# Reading an antibody interface with the exodeoxyribonuclease 7 small subunit

The starting design is an antibody Fv whose position on its target cannot be predicted with confidence. That target is the small subunit of exodeoxyribonuclease 7 from Actinomycetota, or possibly one domain of it. All structures and binding outcomes here come from computation, not measurement.

Target sequence: MSEESLSYEQARAELVAVVEKLEAGGATLEESLGLWERGEKLADTCQAWLDGARERLEKARAAEA

Starting design: VH: EVQLLESGGGLVQPGGSLRLSCAASGFTFSSNTMSWVRQAPGKGLEWVSSIFGRAGDTYYADSVKGRFTISRDNSKNTLYLQMNSLRAEDTAVYYCARFPFFPVLDPSGGIVWGQGTTVTVSS VL: QAVLTQPASLSASPGASASLTCTLRSGISVSSRYIYWYQQKPGSPPQYLLRYSSDSKLQQGSGVPSRFSGSKDASANAGILLISGLQSEDEADYYCMISSFISMVFGGGTKLTVL

Structure prediction before any mutation:
Amino acid sequence: MSEESLSYEQARAELVAVVEKLEAGGATLEESLGLWERGEKLADTCQAWLDGARERLEKARAAEA
Amino acid sequence: EVQLLESGGGLVQPGGSLRLSCAASGFTFSSNTMSWVRQAPGKGLEWVSSIFGRAGDTYYADSVKGRFTISRDNSKNTLYLQMNSLRAEDTAVYYCARFPFFPVLDPSGGIVWGQGTTVTVSS
Amino acid sequence: QAVLTQPASLSASPGASASLTCTLRSGISVSSRYIYWYQQKPGSPPQYLLRYSSDSKLQQGSGVPSRFSGSKDASANAGILLISGLQSEDEADYYCMISSFISMVFGGGTKLTVL
């Protein structure tokens, strides 16, 4: 499943789940690295959505001027 | 408001020990990774150690591995650093830091720092 | 051998732009890595400014002015903190950092003087 295809809400929920798994412990080093790498991709997806929302808000403000 | 307050620094001879504490408030301490970062006089920042929130998994810089022990008491919202076999090079301001795994989940977007506590290792 | 190298100092005039470099050690590529940037004023802990991996993967810290941005110089294997419209309050030490899930590696810092 590609991280780029996820909605913001889906990507954020999966990112929170990654954090919960890392914080729960019990994973091997290799498993923890895999989780962290997945989390970085999910974080990128979240950031892309937030950047897009910010851009749309700023365009709306400029149009009102 | 997130607050981190370090204590326990002081003057100690080489080979000695100190225990640093960090009192945390304003966030759910038990679900946040915590770190120690130090800064020697006139020098830059050096990561020392991190500890996971619930599981308590710990990680150390090579420069302190085997000598320092990070721990936490989630019931007291307190982070600790036990420093043994201290050397002159351990002289620094020690900062307690809250380390978000993914800054996008944290509105501040980064590491939250305490004010620091000073450790001086000198004969 | 230092993992991240920053020049010790840089001077620039008010209103000008500054480019602060953070060079990664040979064997560690700047490509696809996030470079984190922190500002530290005397007597204060470091404060997060931004992270940068590419123009589409830039995240500024809360309350950080838009005149702070990032870039990379792939040929020099370096991350760059860009500060435009320099103000006297930008005079500070600036640290770069790279991280993994378990550790942080900081550069030695650059003292920016605004004259």

Residues are numbered sequentially along each chain. Each variant is built from, and compared with, the current lead, which is initially the starting design.

## 1. Glutamine in place of heavy-chain Phe102

Does this CDR-H3 edit favour or disfavour predicted binding? It disfavours it. Losing an aromatic ring may cost hydrophobic contact, but neither design has a reliable pose to confirm that. Phenylalanine stays.

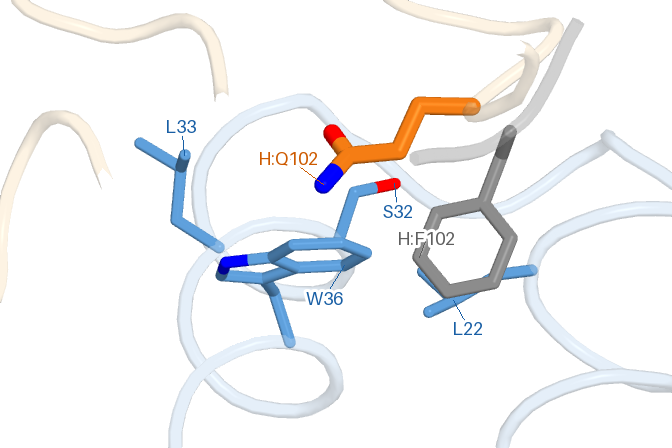
Glutamine (orange) in place of heavy-chain Phe102 (gray), with target Leu22, Ser32, Leu33 and Trp36 (blue) and the old binder laid onto the new pose. Only one of the repeated predictions is pictured each time, with dashes for its possible hydrogen bonds; the text goes by what most predictions agree on, which may be fewer bonds.

## 2. Tyrosine in place of heavy-chain Phe52

Is modelled binding tighter or looser with a hydroxyl added to this CDR-H2 ring? Neither, really, so the edit is dropped. The antibody's placement remains too uncertain to read contacts.

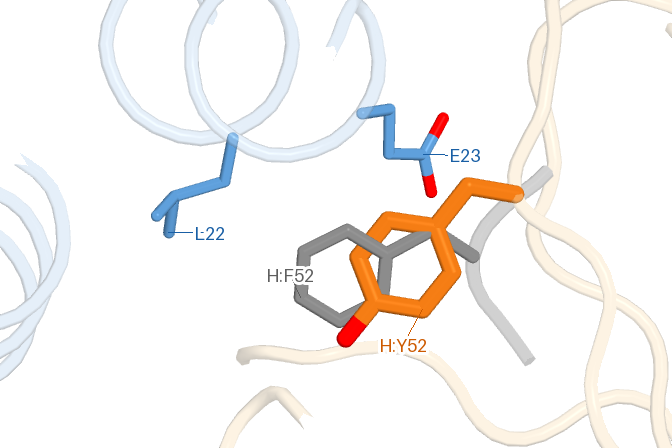
Tyrosine in place of heavy-chain Phe52, with target Leu22 and Glu23.

## 3. Isoleucine in place of light-chain Phe101

Where does this CDR-L3 variant stand in predicted binding? Behind the current lead, which is kept. A flat ring may fit better than a branched side chain, though no dependable pose shows why.

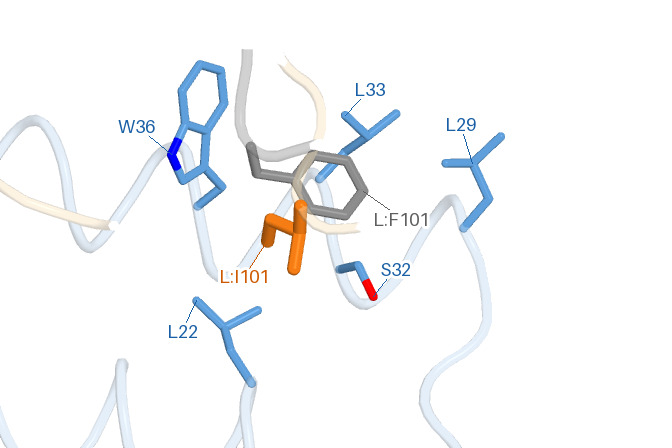
Isoleucine in place of light-chain Phe101, with target Leu22, Leu29, Ser32, Leu33 and Trp36.

## 4. Arginine in place of heavy-chain Thr33

Does a long, positive side chain here in CDR-H1 hurt computed binding? No, it is essentially unchanged. The pose is still unsettled, so contacts offer no explanation. Threonine remains.

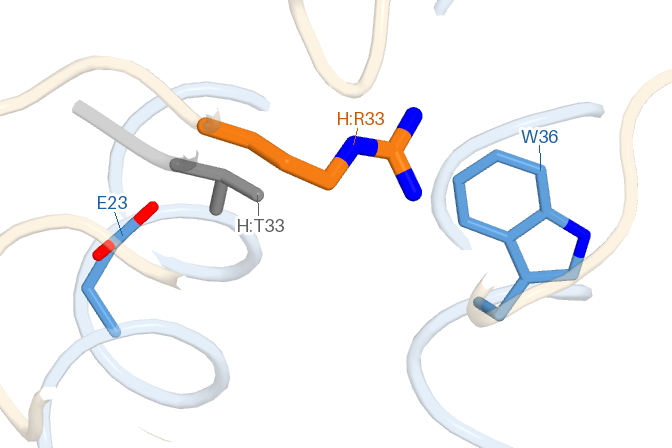
Arginine in place of heavy-chain Thr33, with target Glu23 and Trp36.

## 5. Leucine in place of heavy-chain Phe52

Does this CDR-H2 edit weaken or strengthen the predicted association? It strengthens it, and Leu52 joins the current lead.

The antibody now takes a well-defined pose, with leucine just brushing target Leu22, Glu23 and Gly25, where a helix gives way to a loop. Since phenylalanine and tyrosine fare alike, the benefit may come from removing a bulky ring.

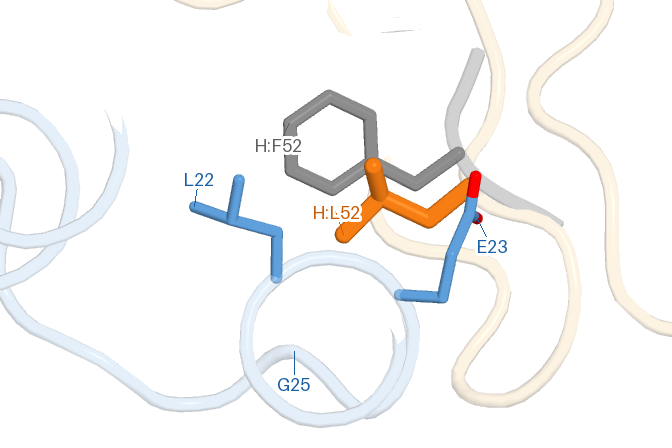
Leucine in place of heavy-chain Phe52, with target Leu22, Glu23 and Gly25.

## 6. Tyrosine in place of heavy-chain Leu105

Is this CDR-H3 edit expected to favour binding or disfavour it? It strongly disfavours it, so leucine stays.

Leucine rests against target Arg12, Leu15 and Val16 on a helix face. With tyrosine, the pose becomes uncertain. The larger ring and its polar tip probably fit this patch poorly.

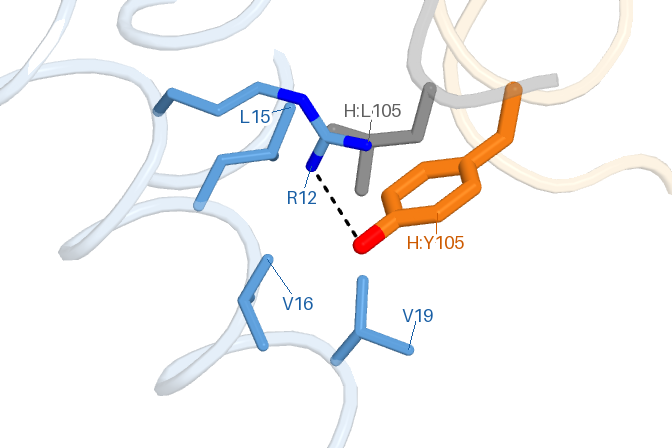
Tyrosine in place of heavy-chain Leu105, with target Arg12, Leu15, Val16 and Val19.

## 7. Tryptophan in place of heavy-chain Phe101

Tighter or looser predicted binding after this CDR-H3 edit? Tighter, and Trp101 is carried forward.

Phenylalanine lies against target Leu22 and Glu23. Tryptophan keeps Leu22, reaches target Val19 and Trp36, and hydrogen-bonds to Glu23. Its broader ring and NH donor seem to suit a hydrophobic patch with an acidic edge, outweighing the loss of packing between light-chain Phe101 and target Leu22.

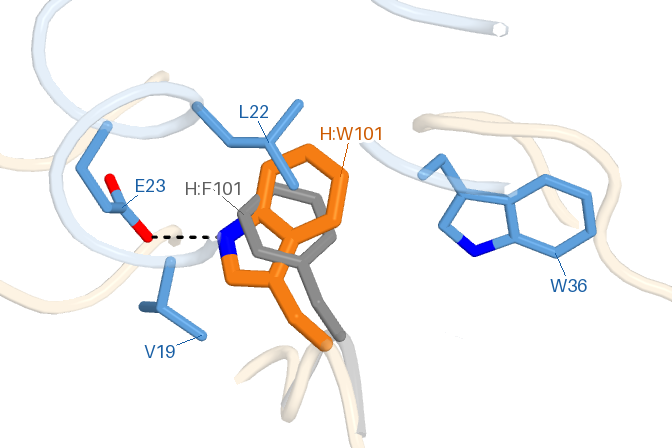
Tryptophan in place of heavy-chain Phe101, with target Val19, Leu22, Glu23 and Trp36.

## 8. Leucine in place of heavy-chain Arg54

How does this CDR-H2 variant compare in modelled binding? It is about level with the current lead, which keeps arginine.

Arginine only grazes target Glu20, Glu23 and Ala24. Leucine settles against Glu23 and Ala24 and makes a backbone-to-backbone hydrogen bond with Glu23. These closer contacts bring no evident gain, and such a bond needs no particular side chain.

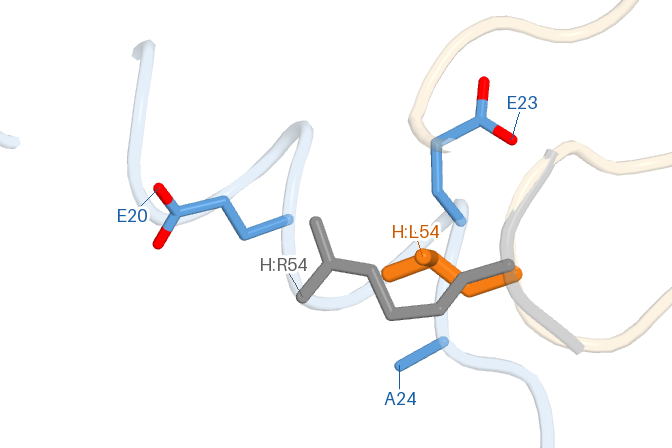
Leucine in place of heavy-chain Arg54, with target Glu20, Glu23 and Ala24.

## 9. Methionine in place of light-chain Arg51

Does this framework edit hurt predicted binding? No, it changes little, and the edit is not kept.

Arginine forms a salt bridge with target Glu40, whereas methionine makes no lasting contact. Meanwhile, light-chain Tyr34 gains a hydrogen bond to the Glu40 backbone, and light-chain Asp55 approaches the similarly negative target Asp44. These changes may balance out, or the bridge may contribute little.

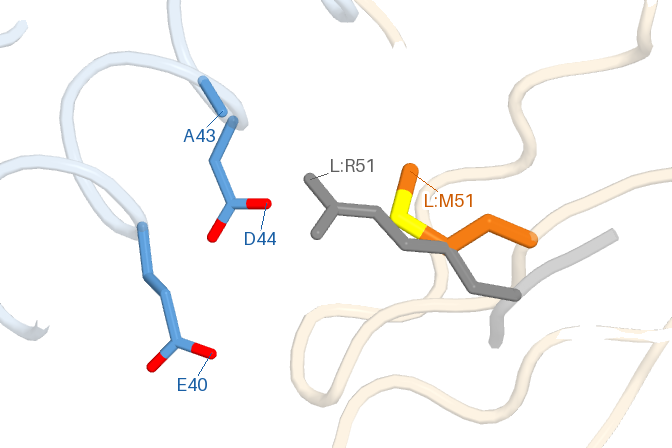
Methionine in place of light-chain Arg51, with target Glu40, Ala43 and Asp44.

## 10. Proline in place of heavy-chain Trp101

Does proline here in CDR-H3 favour or disfavour computed binding? It disfavours it heavily, and tryptophan stays.

The edit removes the ring that meets target Val19, Leu22 and Trp36 and bonds to Glu23, and no reliable pose remains. Proline's constrained backbone may also distort the loop.

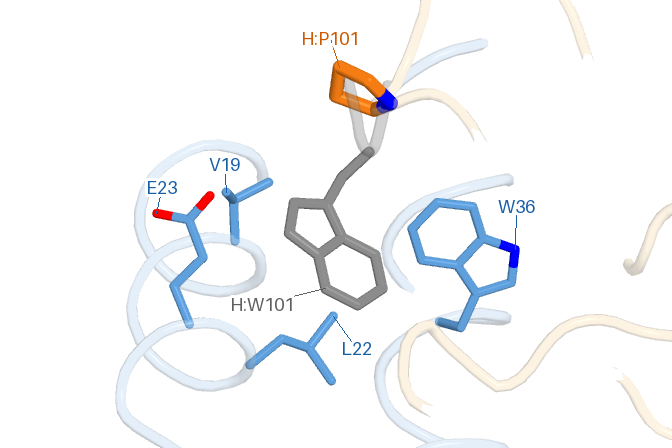
Proline in place of heavy-chain Trp101, with target Val19, Leu22, Glu23 and Trp36.

## 11. Leucine in place of heavy-chain Trp101

Is binding predicted to be tighter or looser with leucine at the same position? Much looser, so the current lead stands.

The pose again becomes uncertain. Leucine is hydrophobic and lacks proline's constraint, which suggests that both variants miss tryptophan's broad surface, its hydrogen bond to target Glu23, or both.

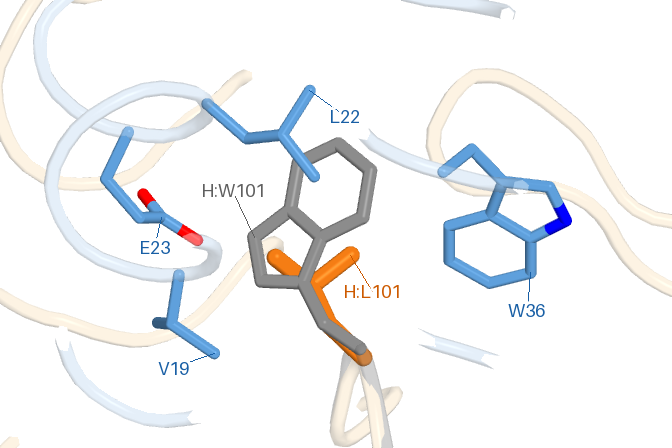
Leucine in place of heavy-chain Trp101, with target Val19, Leu22, Glu23 and Trp36.

## 12. Asparagine in place of heavy-chain Asp57

Where does this CDR-H2 edit leave expected binding? Roughly level with the current lead, so aspartate remains.

Aspartate skims Gly25 and Gly26 in the target's loop, while asparagine skims only Gly25. With such light contact, the charge appears to matter little.

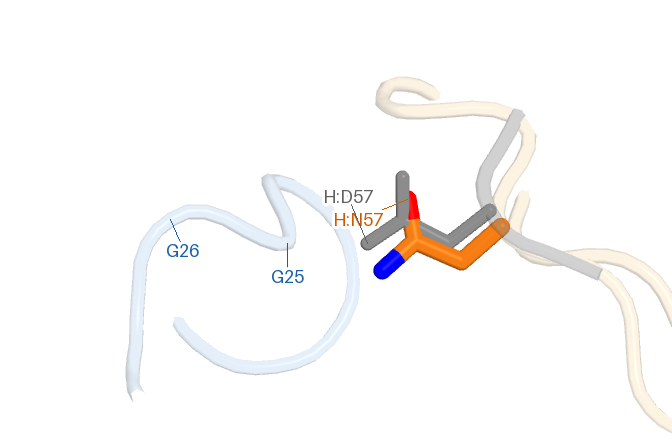
Asparagine in place of heavy-chain Asp57, with target Gly25 and Gly26.

## 13. Arginine in place of heavy-chain Leu105

Does this CDR-H3 edit hurt modelled binding? Yes, badly, and leucine is retained.

Leucine's packing against target Arg12, Leu15 and Val16 gives way to an uncertain pose. Repulsion from Arg12 may contribute, but neutral tyrosine also fares poorly, pointing to a need for a compact, nonpolar side chain.

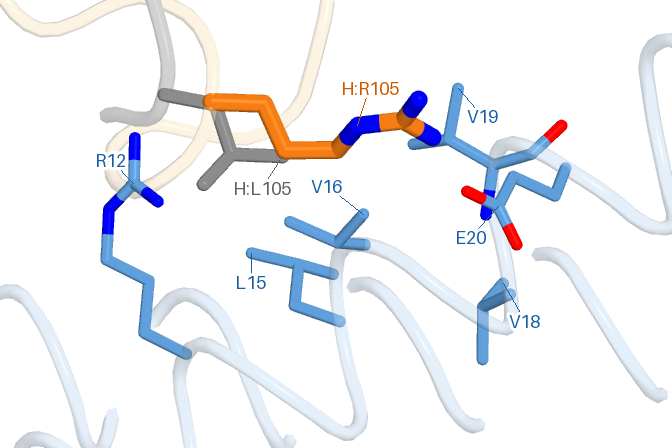
Arginine in place of heavy-chain Leu105, laid onto the earlier design's pose, with target residues including Arg12, Leu15 and Val16.

## 14. Lysine in place of heavy-chain Phe102

Does this CDR-H3 edit weaken or strengthen the computed association? It greatly weakens it, so phenylalanine stays.

The ring nestles between two helical stretches of the target, with Leu15, Val18, Val19 and Leu22 in one and Trp36, Gly39, Glu40 and Ala43 in the other. With lysine, the antibody cannot be placed reliably. Given the earlier glutamine result, this largely hydrophobic groove seems ill suited to flexible, polar side chains.

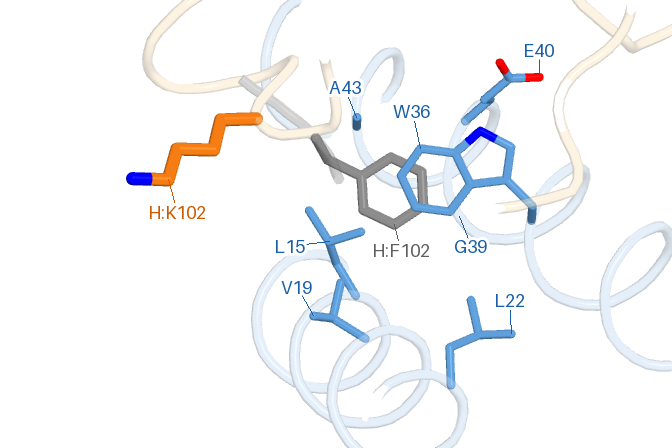
Lysine in place of heavy-chain Phe102, with target residues including Leu15, Val19, Leu22 and Trp36.

## 15. Arginine in place of light-chain Ser99

Does this CDR-L3 edit favour or disfavour predicted binding? It favours it, and Arg99 enters the current lead. Both serine and arginine make only glancing contact with target Trp36, so the contacts do not explain the gain.

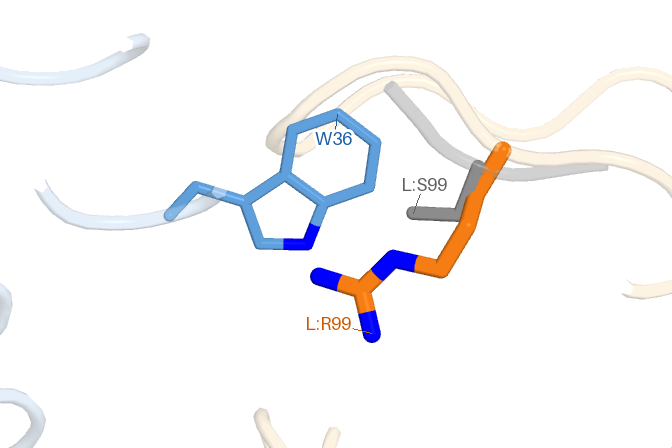
Arginine in place of light-chain Ser99, with target Trp36.

## The overall best design

Variant 15 is the best of the series, with predicted binding far better than that of the start. It carries heavy-chain Leu52, heavy-chain Trp101 and light-chain Arg99.

Final design: VH: EVQLLESGGGLVQPGGSLRLSCAASGFTFSSNTMSWVRQAPGKGLEWVSSILGRAGDTYYADSVKGRFTISRDNSKNTLYLQMNSLRAEDTAVYYCARFPWFPVLDPSGGIVWGQGTTVTVSS VL: QAVLTQPASLSASPGASASLTCTLRSGISVSSRYIYWYQQKPGSPPQYLLRYSSDSKLQQGSGVPSRFSGSKDASANAGILLISGLQSEDEADYYCMIRSFISMVFGGGTKLTVL

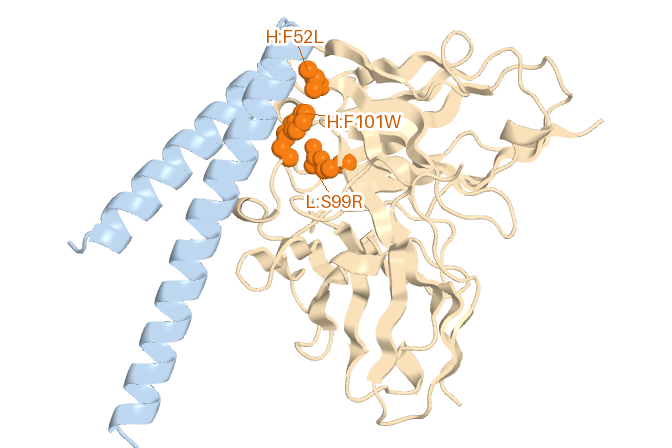
The final complex, with the target pale blue, the binder pale orange and side chains that differ from the start as orange spheres.

## What this target wants

The predictions favour a hydrophobic CDR-H3 laid against the target's helices. In the heavy chain, that means tryptophan at 101 to combine packing with a hydrogen bond to target Glu23, phenylalanine at 102 for the groove, and leucine at 105 for the neighbouring patch. Heavy-chain Val104, never varied, extends the packing to target Ala43, Cys46 and Gln47.

Polar contacts surround this modelled core. Heavy-chain Thr33 and the backbone of heavy-chain residues 53 to 55 hydrogen-bond with target Glu23. Light-chain Tyr34 and Lys57 engage target Asp44, while the salt bridge from light-chain Arg51 to target Glu40 appears dispensable.

The predictions also prefer leucine to an aromatic ring at heavy-chain 52, arginine to serine at light-chain 99, and phenylalanine to isoleucine at light-chain 101, which lies against target Ser32, Leu33 and Trp36. Above all, they argue against shrinking heavy-chain Trp101, making heavy-chain Phe102 polar, or putting a bulky or charged residue in place of heavy-chain Leu105.